The target was the sporulation and cell division protein SsgA from Streptomyces.

Target sequence: MLEMLYMPEKGAPLVYIALEQPTGAHLLTPDHDELAVPVTLRYLSDDPLAVHFVFPAWISLDEEEVTWTFARSLLEEGLGTPAGLGTVRLRPHGPSHTVVELHAPQGIAAVRFETTALHRFLLRSYTVTEPGGEPLEPALDRGLASLFGAV

Starting minibinder: DDIKEELEELLEIISAIIFIIQKIIKFLEEEAEEEKEEGDEEEKEELIEIIRKAKKILEILQRIQYILEALLYRIQ

Modelled complex:
Amino acid sequence: MLEMLYMPEKGAPLVYIALEQPTGAHLLTPDHDELAVPVTLRYLSDDPLAVHFVFPAWISLDEEEVTWTFARSLLEEGLGTPAGLGTVRLRPHGPSHTVVELHAPQGIAAVRFETTALHRFLLRSYTVTEPGGEPLEPALDRGLASLFGAV
Amino acid sequence: DDIKEELEELLEIISAIIFIIQKIIKFLEEEAEEEKEEGDEEEKEELIEIIRKAKKILEILQRIQYILEALLYRIQ
Repeated sequence: MLEMLYMPEKGAPLVYIALEQPTGAHLLTPDHDELAVPVTLRYLSDDPLAVHFVFPAWISLDEEEVTWTFARSLLEEGLGTPAGLGTVRLRPHGPSHTVVELHAPQGIAAVRFETTALHRFLLRSYTVTEPGGEPLEPALDRGLASLFGAV
Repeated sequence: DDIKEELEELLEIISAIIFIIQKIIKFLEEEAEEEKEEGDEEEKEELIEIIRKAKKILEILQRIQYILEALLYRIQ
């Protein structure tokens, strides 16, 4: 039976779920103009604490897709009250919108989303991994693997 | 409550370090582009390896950041 194929042994879950939600948003410019931007919202079962906001390459002068990763619980908090102390910060913007601020060395990008779209994404992500029950071990294991792999 | 303040301080420190690492990566990428145009392959290879290591460090820091975010908003 040595010819039988085996699942990978290291770090990979036996069941992998990737949730993606294409979402229209608006980049707010300093000139008070708004630029429509397609953003992919992503949640991965093997990274259950985080959400990923994927921006198209043309937003960046580097011509590569840009992914911003932050805590799912931060996204949930930011729909109701200003939240975030790091590179991603969120705040309600009127009764139906949420602004996501992306802090980078070159400046802050403000992206406005419909709150219902973000809330729908959160609800869908909760069917993948229940809120409040996310294991810390996968995130810590990935961090340790990266650290030792760099040696 | 003291735990909340400590998490907030750690988030501020981590985001500041992330910001610095991102600036360093950008600087090194610009230097690597200059060496590519001048044809100095040895210097370019050295810069690329440093950039690769810096990007691994950045990935770790970004993971720590969202772990701290998860902890902070879980205790609220």

All structures and binding effects here are model predictions, and experiments might show something different.

The first trial changed I to M at position 64, a residue of the binder's second helix with no stable target contact. With this substitution, predicted affinity held steady. Methionine found no lasting partner either, and the starting sequence remained the working design.

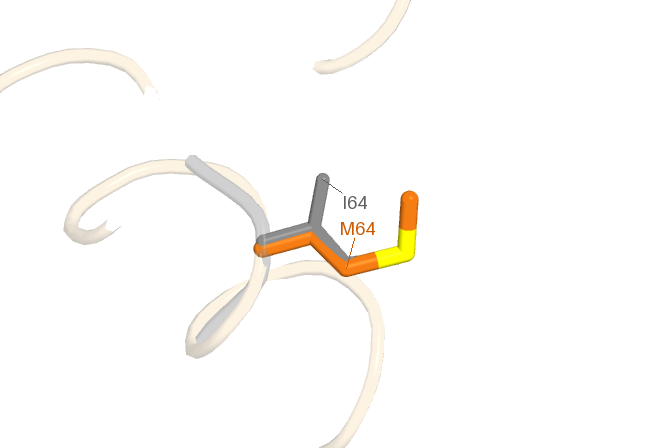
I to M at position 64, with the old side chain gray and the new one orange; target residues, blue in close-ups, are too distant to appear here. Throughout, dashed lines are the polar contacts of just the one model drawn; the text goes by what most predictions agree on, which may be fewer bonds.

Next came L to K at position 11 in the first helix, where leucine grazed target L85. This binder was a far weaker predicted hit than the working design. It could not be placed reliably on the target, possibly because a charge was poorly tolerated beside a hydrophobic residue or disturbed the binder's own packing.

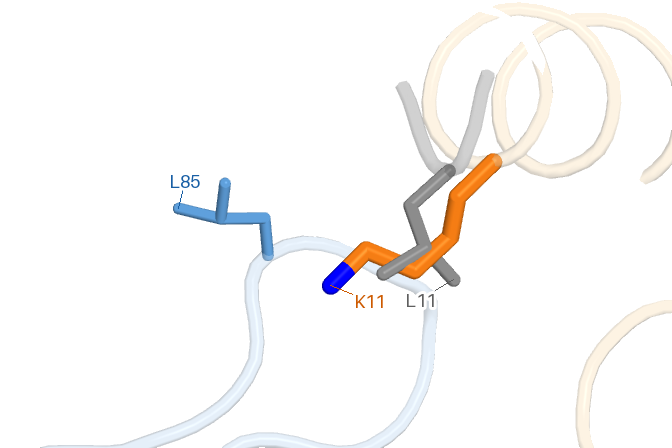
L to K at position 11, beside target L85.

Y to R at position 66 replaced a second-helix tyrosine that hydrogen-bonded to target D47 and nestled against L49, A50, T69, F70 and A71. With arginine there, predicted engagement was severely impaired, and no reliable binding arrangement emerged. A flexible, charged chain probably could not replace a ring that both filled this site and presented a hydroxyl to the aspartate.

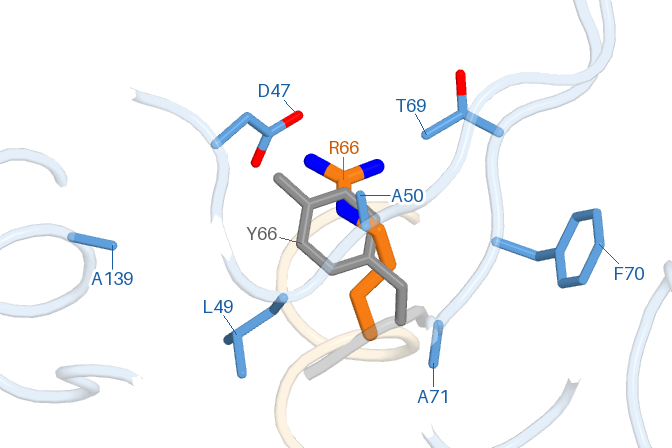
Y to R at position 66, among target D47, L49, A50, T69, F70, A71 and A139.

E to T at position 59 altered a second-helix residue with no persistent target contact. When threonine went in, computed affinity held. It formed no steady contact either, suggesting that this position contributed little to recognition, and it was not kept.

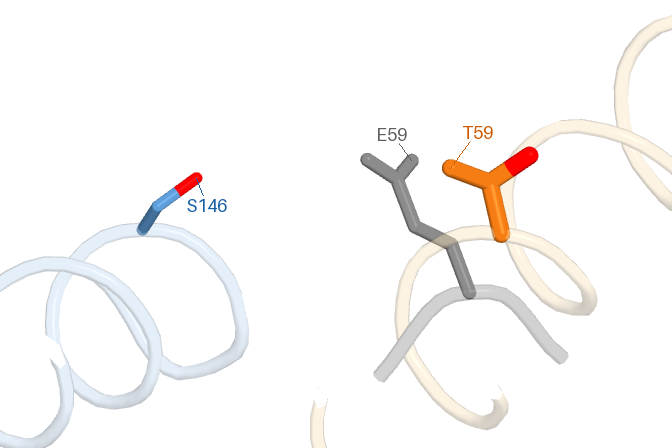
E to T at position 59, near target S146.

The following trial paired R to E at position 63 with A to I at position 70, both in the second helix. The arginine had sat near the like-charged target R142, and the alanine against target L49. For predicted binding, the pair made the binder far inferior to the working design. No trustworthy complex resulted. Isoleucine may have crowded a tight spot, but neither substitution could be blamed alone.

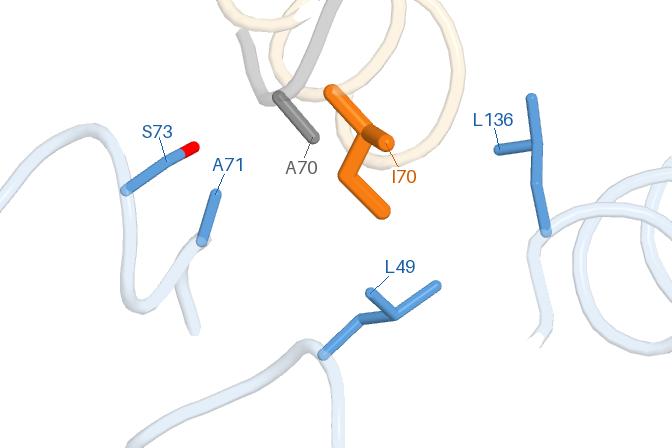
A to I at position 70, with target L49, A71, S73 and L136.

Also in the second helix, I to V at position 60 came with L to K at position 71. The isoleucine had rested on target S146 and L147, and the leucine on target L136. With both introduced, modelled affinity stayed about level. Neither new residue held a steady contact, so the original contacts may have been dispensable. The working design was unchanged.

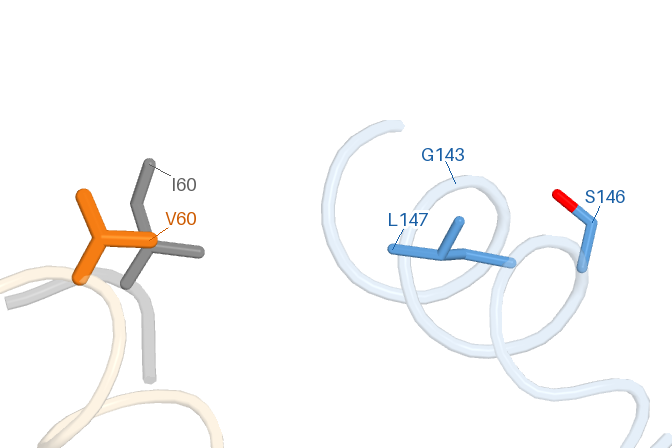
I to V at position 60, with target G143, S146 and L147.

R to E at position 63, near target R142, was then combined with E to Q at position 69, whose glutamate hydrogen-bonded to the backbone of target A71 and leaned on A71 and L74. The result was a much weaker predicted hit than the working design. Yet binder E63 formed a salt bridge with target R142, Q69 kept the glutamate's contacts, and binder L11 settled onto target L85. Meanwhile, binder Y73 lost its packing against target L74 and A83 and its hydrogen bond to the G84 backbone. Those losses may have outweighed the gains, though which substitution caused them was unresolved.

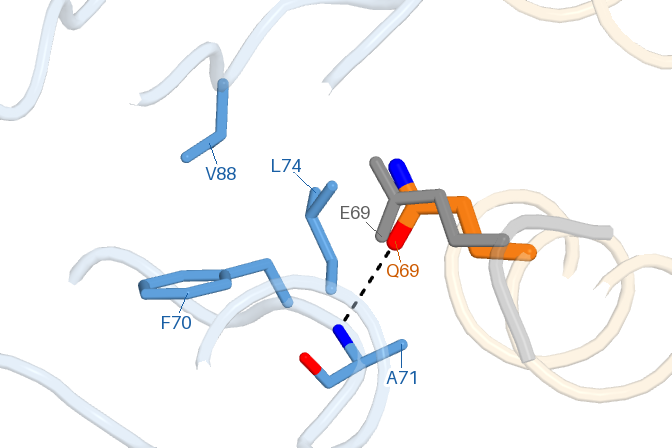
E to Q at position 69, with target F70, A71, L74 and V88.

Another trial joined L to I at position 11, which had only brushed target L85, with I to A at position 60, which had lain against target S146 and L147. Once the binder took on both, its predicted engagement was enhanced, and this became the working design. I11 now packed against L85, while A60 still reached both of its partners. A better hydrophobic fit at position 11 would agree with the poor showing of lysine there, but alanine's small size and preference for helices could also have helped.

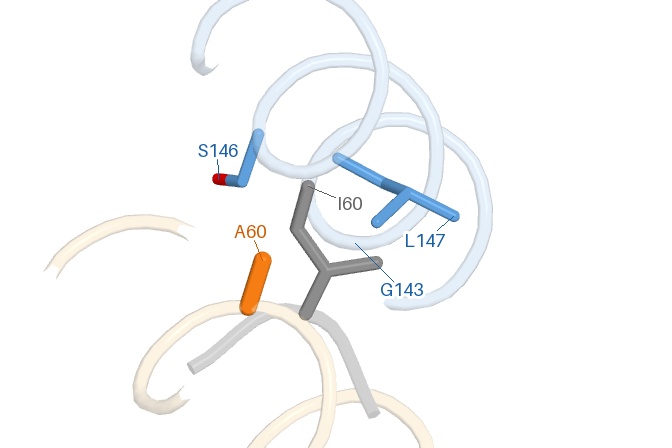
I to A at position 60, with target G143, S146 and L147.

L to M at position 61 changed a second-helix residue that touched target L147. With methionine in place, expected affinity held. The same contact persisted, suggesting that either hydrophobic chain could serve, and leucine stayed.

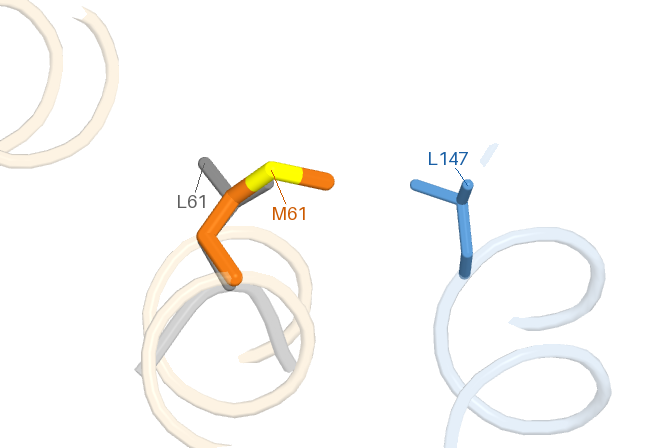
L to M at position 61, beside target L147.

E to D at position 69 shortened the side chain that hydrogen-bonded to the backbone of target A71 and rested on L74. In predicted binding, this left the binder inferior to the working design. Aspartate lost the hydrogen bond and only skimmed target A71, S73 and L74. Since the charge was unchanged, insufficient reach was the likely cause.

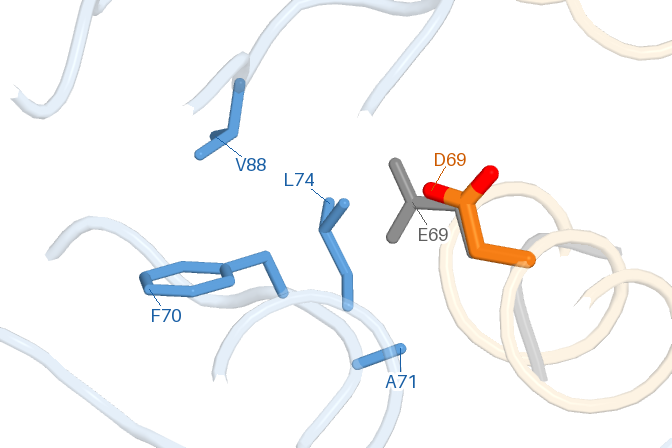
E to D at position 69, with target F70, A71, L74 and V88.

S to Y at position 15 enlarged a first-helix residue lying against target G86. With tyrosine introduced, predicted affinity hardly moved. It kept that contact, added target T87 and H103, and hydrogen-bonded to H103, but binder F19 lost touch with target A104. The gains and the loss may have cancelled, and serine was retained.

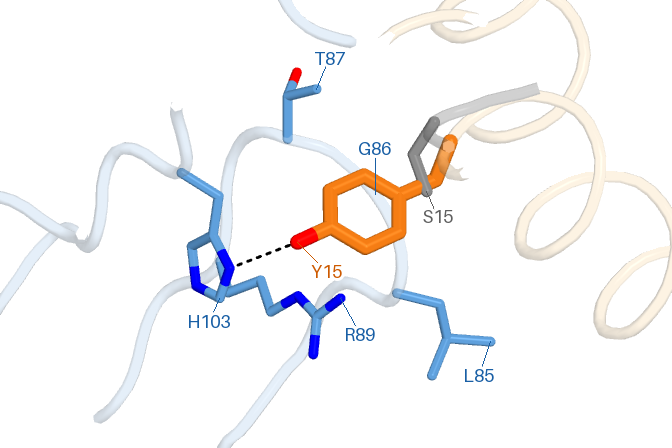
S to Y at position 15, with target L85, G86, T87, R89 and H103.

One helical turn along, F to I at position 19 replaced a ring that contacted target T87, H103, A104 and P105. This binder was a stronger predicted hit and became the working design. I19 touched only A104 and P105, while neighboring binder I18 now packed against target T87. The smaller side chain may have let the helix sit more comfortably. However, the I18 contact had also appeared with M61 without benefit, so it was probably not the whole explanation.

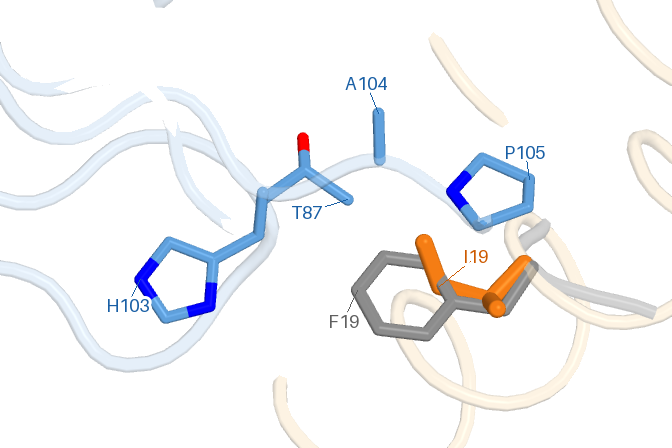
F to I at position 19, with target T87, H103, A104 and P105.

Q to E at position 65 put a charge on a second-helix residue that hydrogen-bonded to both the backbone and the side chain of target T87. When glutamate went in, computed affinity held. It preserved those bonds and also packed against T87, so either residue apparently could act as the polar partner. Glutamine stayed.

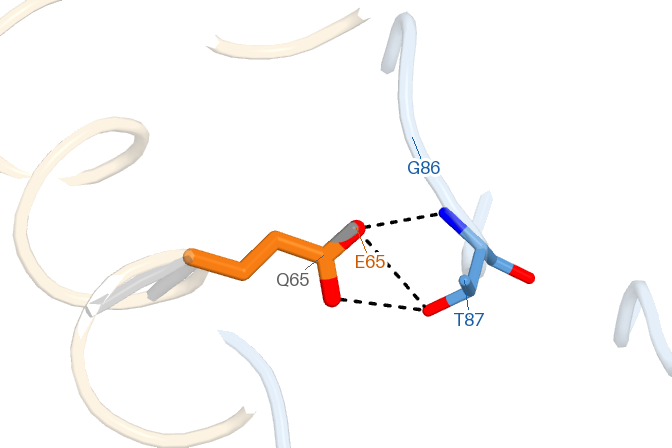
Q to E at position 65, with target G86 and T87.

E to K at position 8, where the first helix met target L85, was tried with I to M at position 48, a second-helix site without stable target contacts. In predicted binding, the pair was on par with the working design and was not adopted. K8 still lay against L85, and M48 gained no partner. The contact at position 8 probably relied on the side chain's hydrocarbon stem more than its charge.

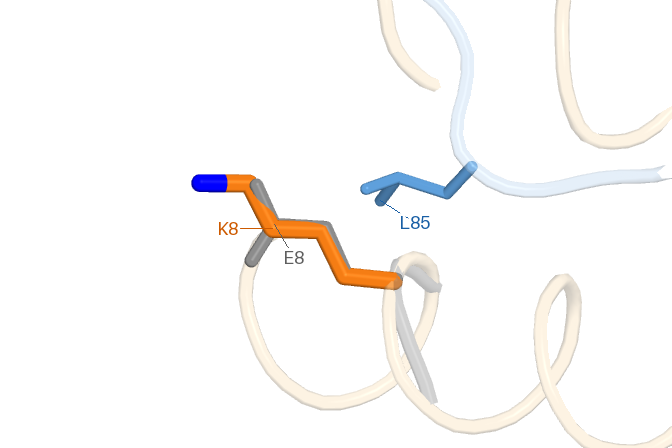
E to K at position 8, beside target L85.

E to K at position 29 reversed a first-helix charge that had no regular target partner. With lysine introduced, modelled affinity remained about the same. It just grazed target D62, while binder R63 and E69 picked up packing against target G143 and A71, respectively. Such a glancing approach of opposite charges presumably offered little, and the substitution was left out.

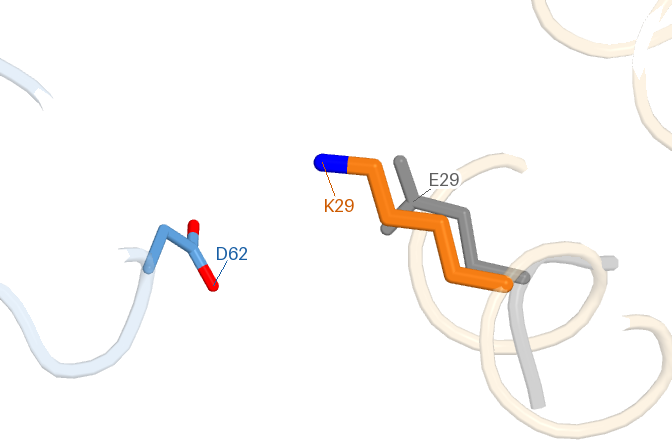
E to K at position 29, near target D62.

A to T at position 70 enlarged the small residue resting on target L49. The variant was a comparable predicted hit, so the working design stood. Threonine contacted target L136 instead, and binder E69 gained packing against target A71, but binder I57, L61 and I64 lost their respective contacts with target A150, L147 and G143. The extra bulk may have nudged the second helix at little net cost.

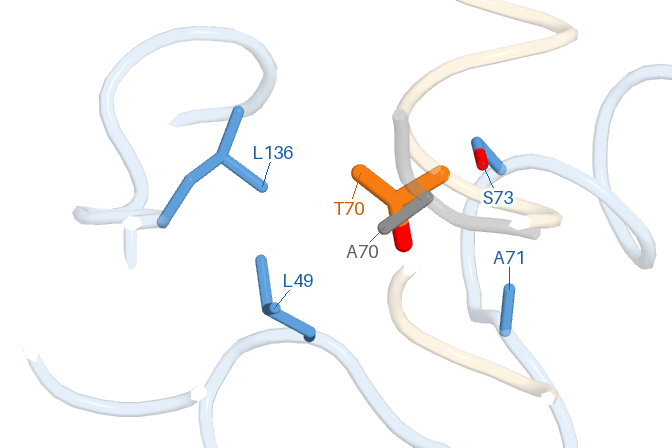
A to T at position 70, with target L49, A71, S73 and L136.

The best design overall carried L to I at position 11, F to I at position 19 and I to A at position 60. It was predicted to bind better than the starting design, with a confidently modelled interface.

Final sequence: DDIKEELEELIEIISAIIIIIQKIIKFLEEEAEEEKEEGDEEEKEELIEIIRKAKKILEALQRIQYILEALLYRIQ

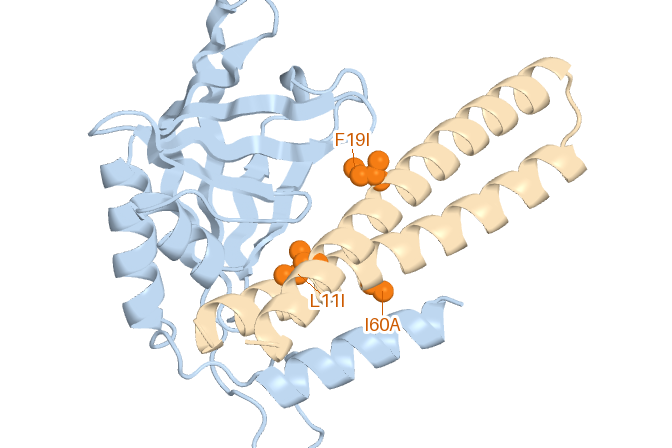
The final complex, with the target pale blue, the binder pale orange and the side chains changed from the start as orange spheres.

For SsgA, the predictions favored a second helix anchored by Y66, with its ring against target L49, A50 and T69 through A71 and a hydrogen bond to D47. Around that anchor, they favored a glutamate at binder position 69 long enough to reach the target A71 backbone, and either glutamine or glutamate at position 65 to bond with target T87. Binder Y73 bonded to the target G84 backbone, I67 packed against target A139 and L140, and R74 formed a salt bridge with target E134, although none of these was substituted. Alanine at position 60 and leucine or methionine at position 61 suited the surface around target L147.

On the first helix, the predictions favored branched hydrophobic residues: isoleucine at position 19 against target A104 and P105, and isoleucine at position 11, introduced together with A60, against target L85. They disfavored lysine at position 11, arginine at position 66, aspartate at position 69, and glutamate at position 63 paired with either I70 or Q69. An added hydrogen bond or salt bridge did not raise predicted affinity in the trials where packing elsewhere was lost.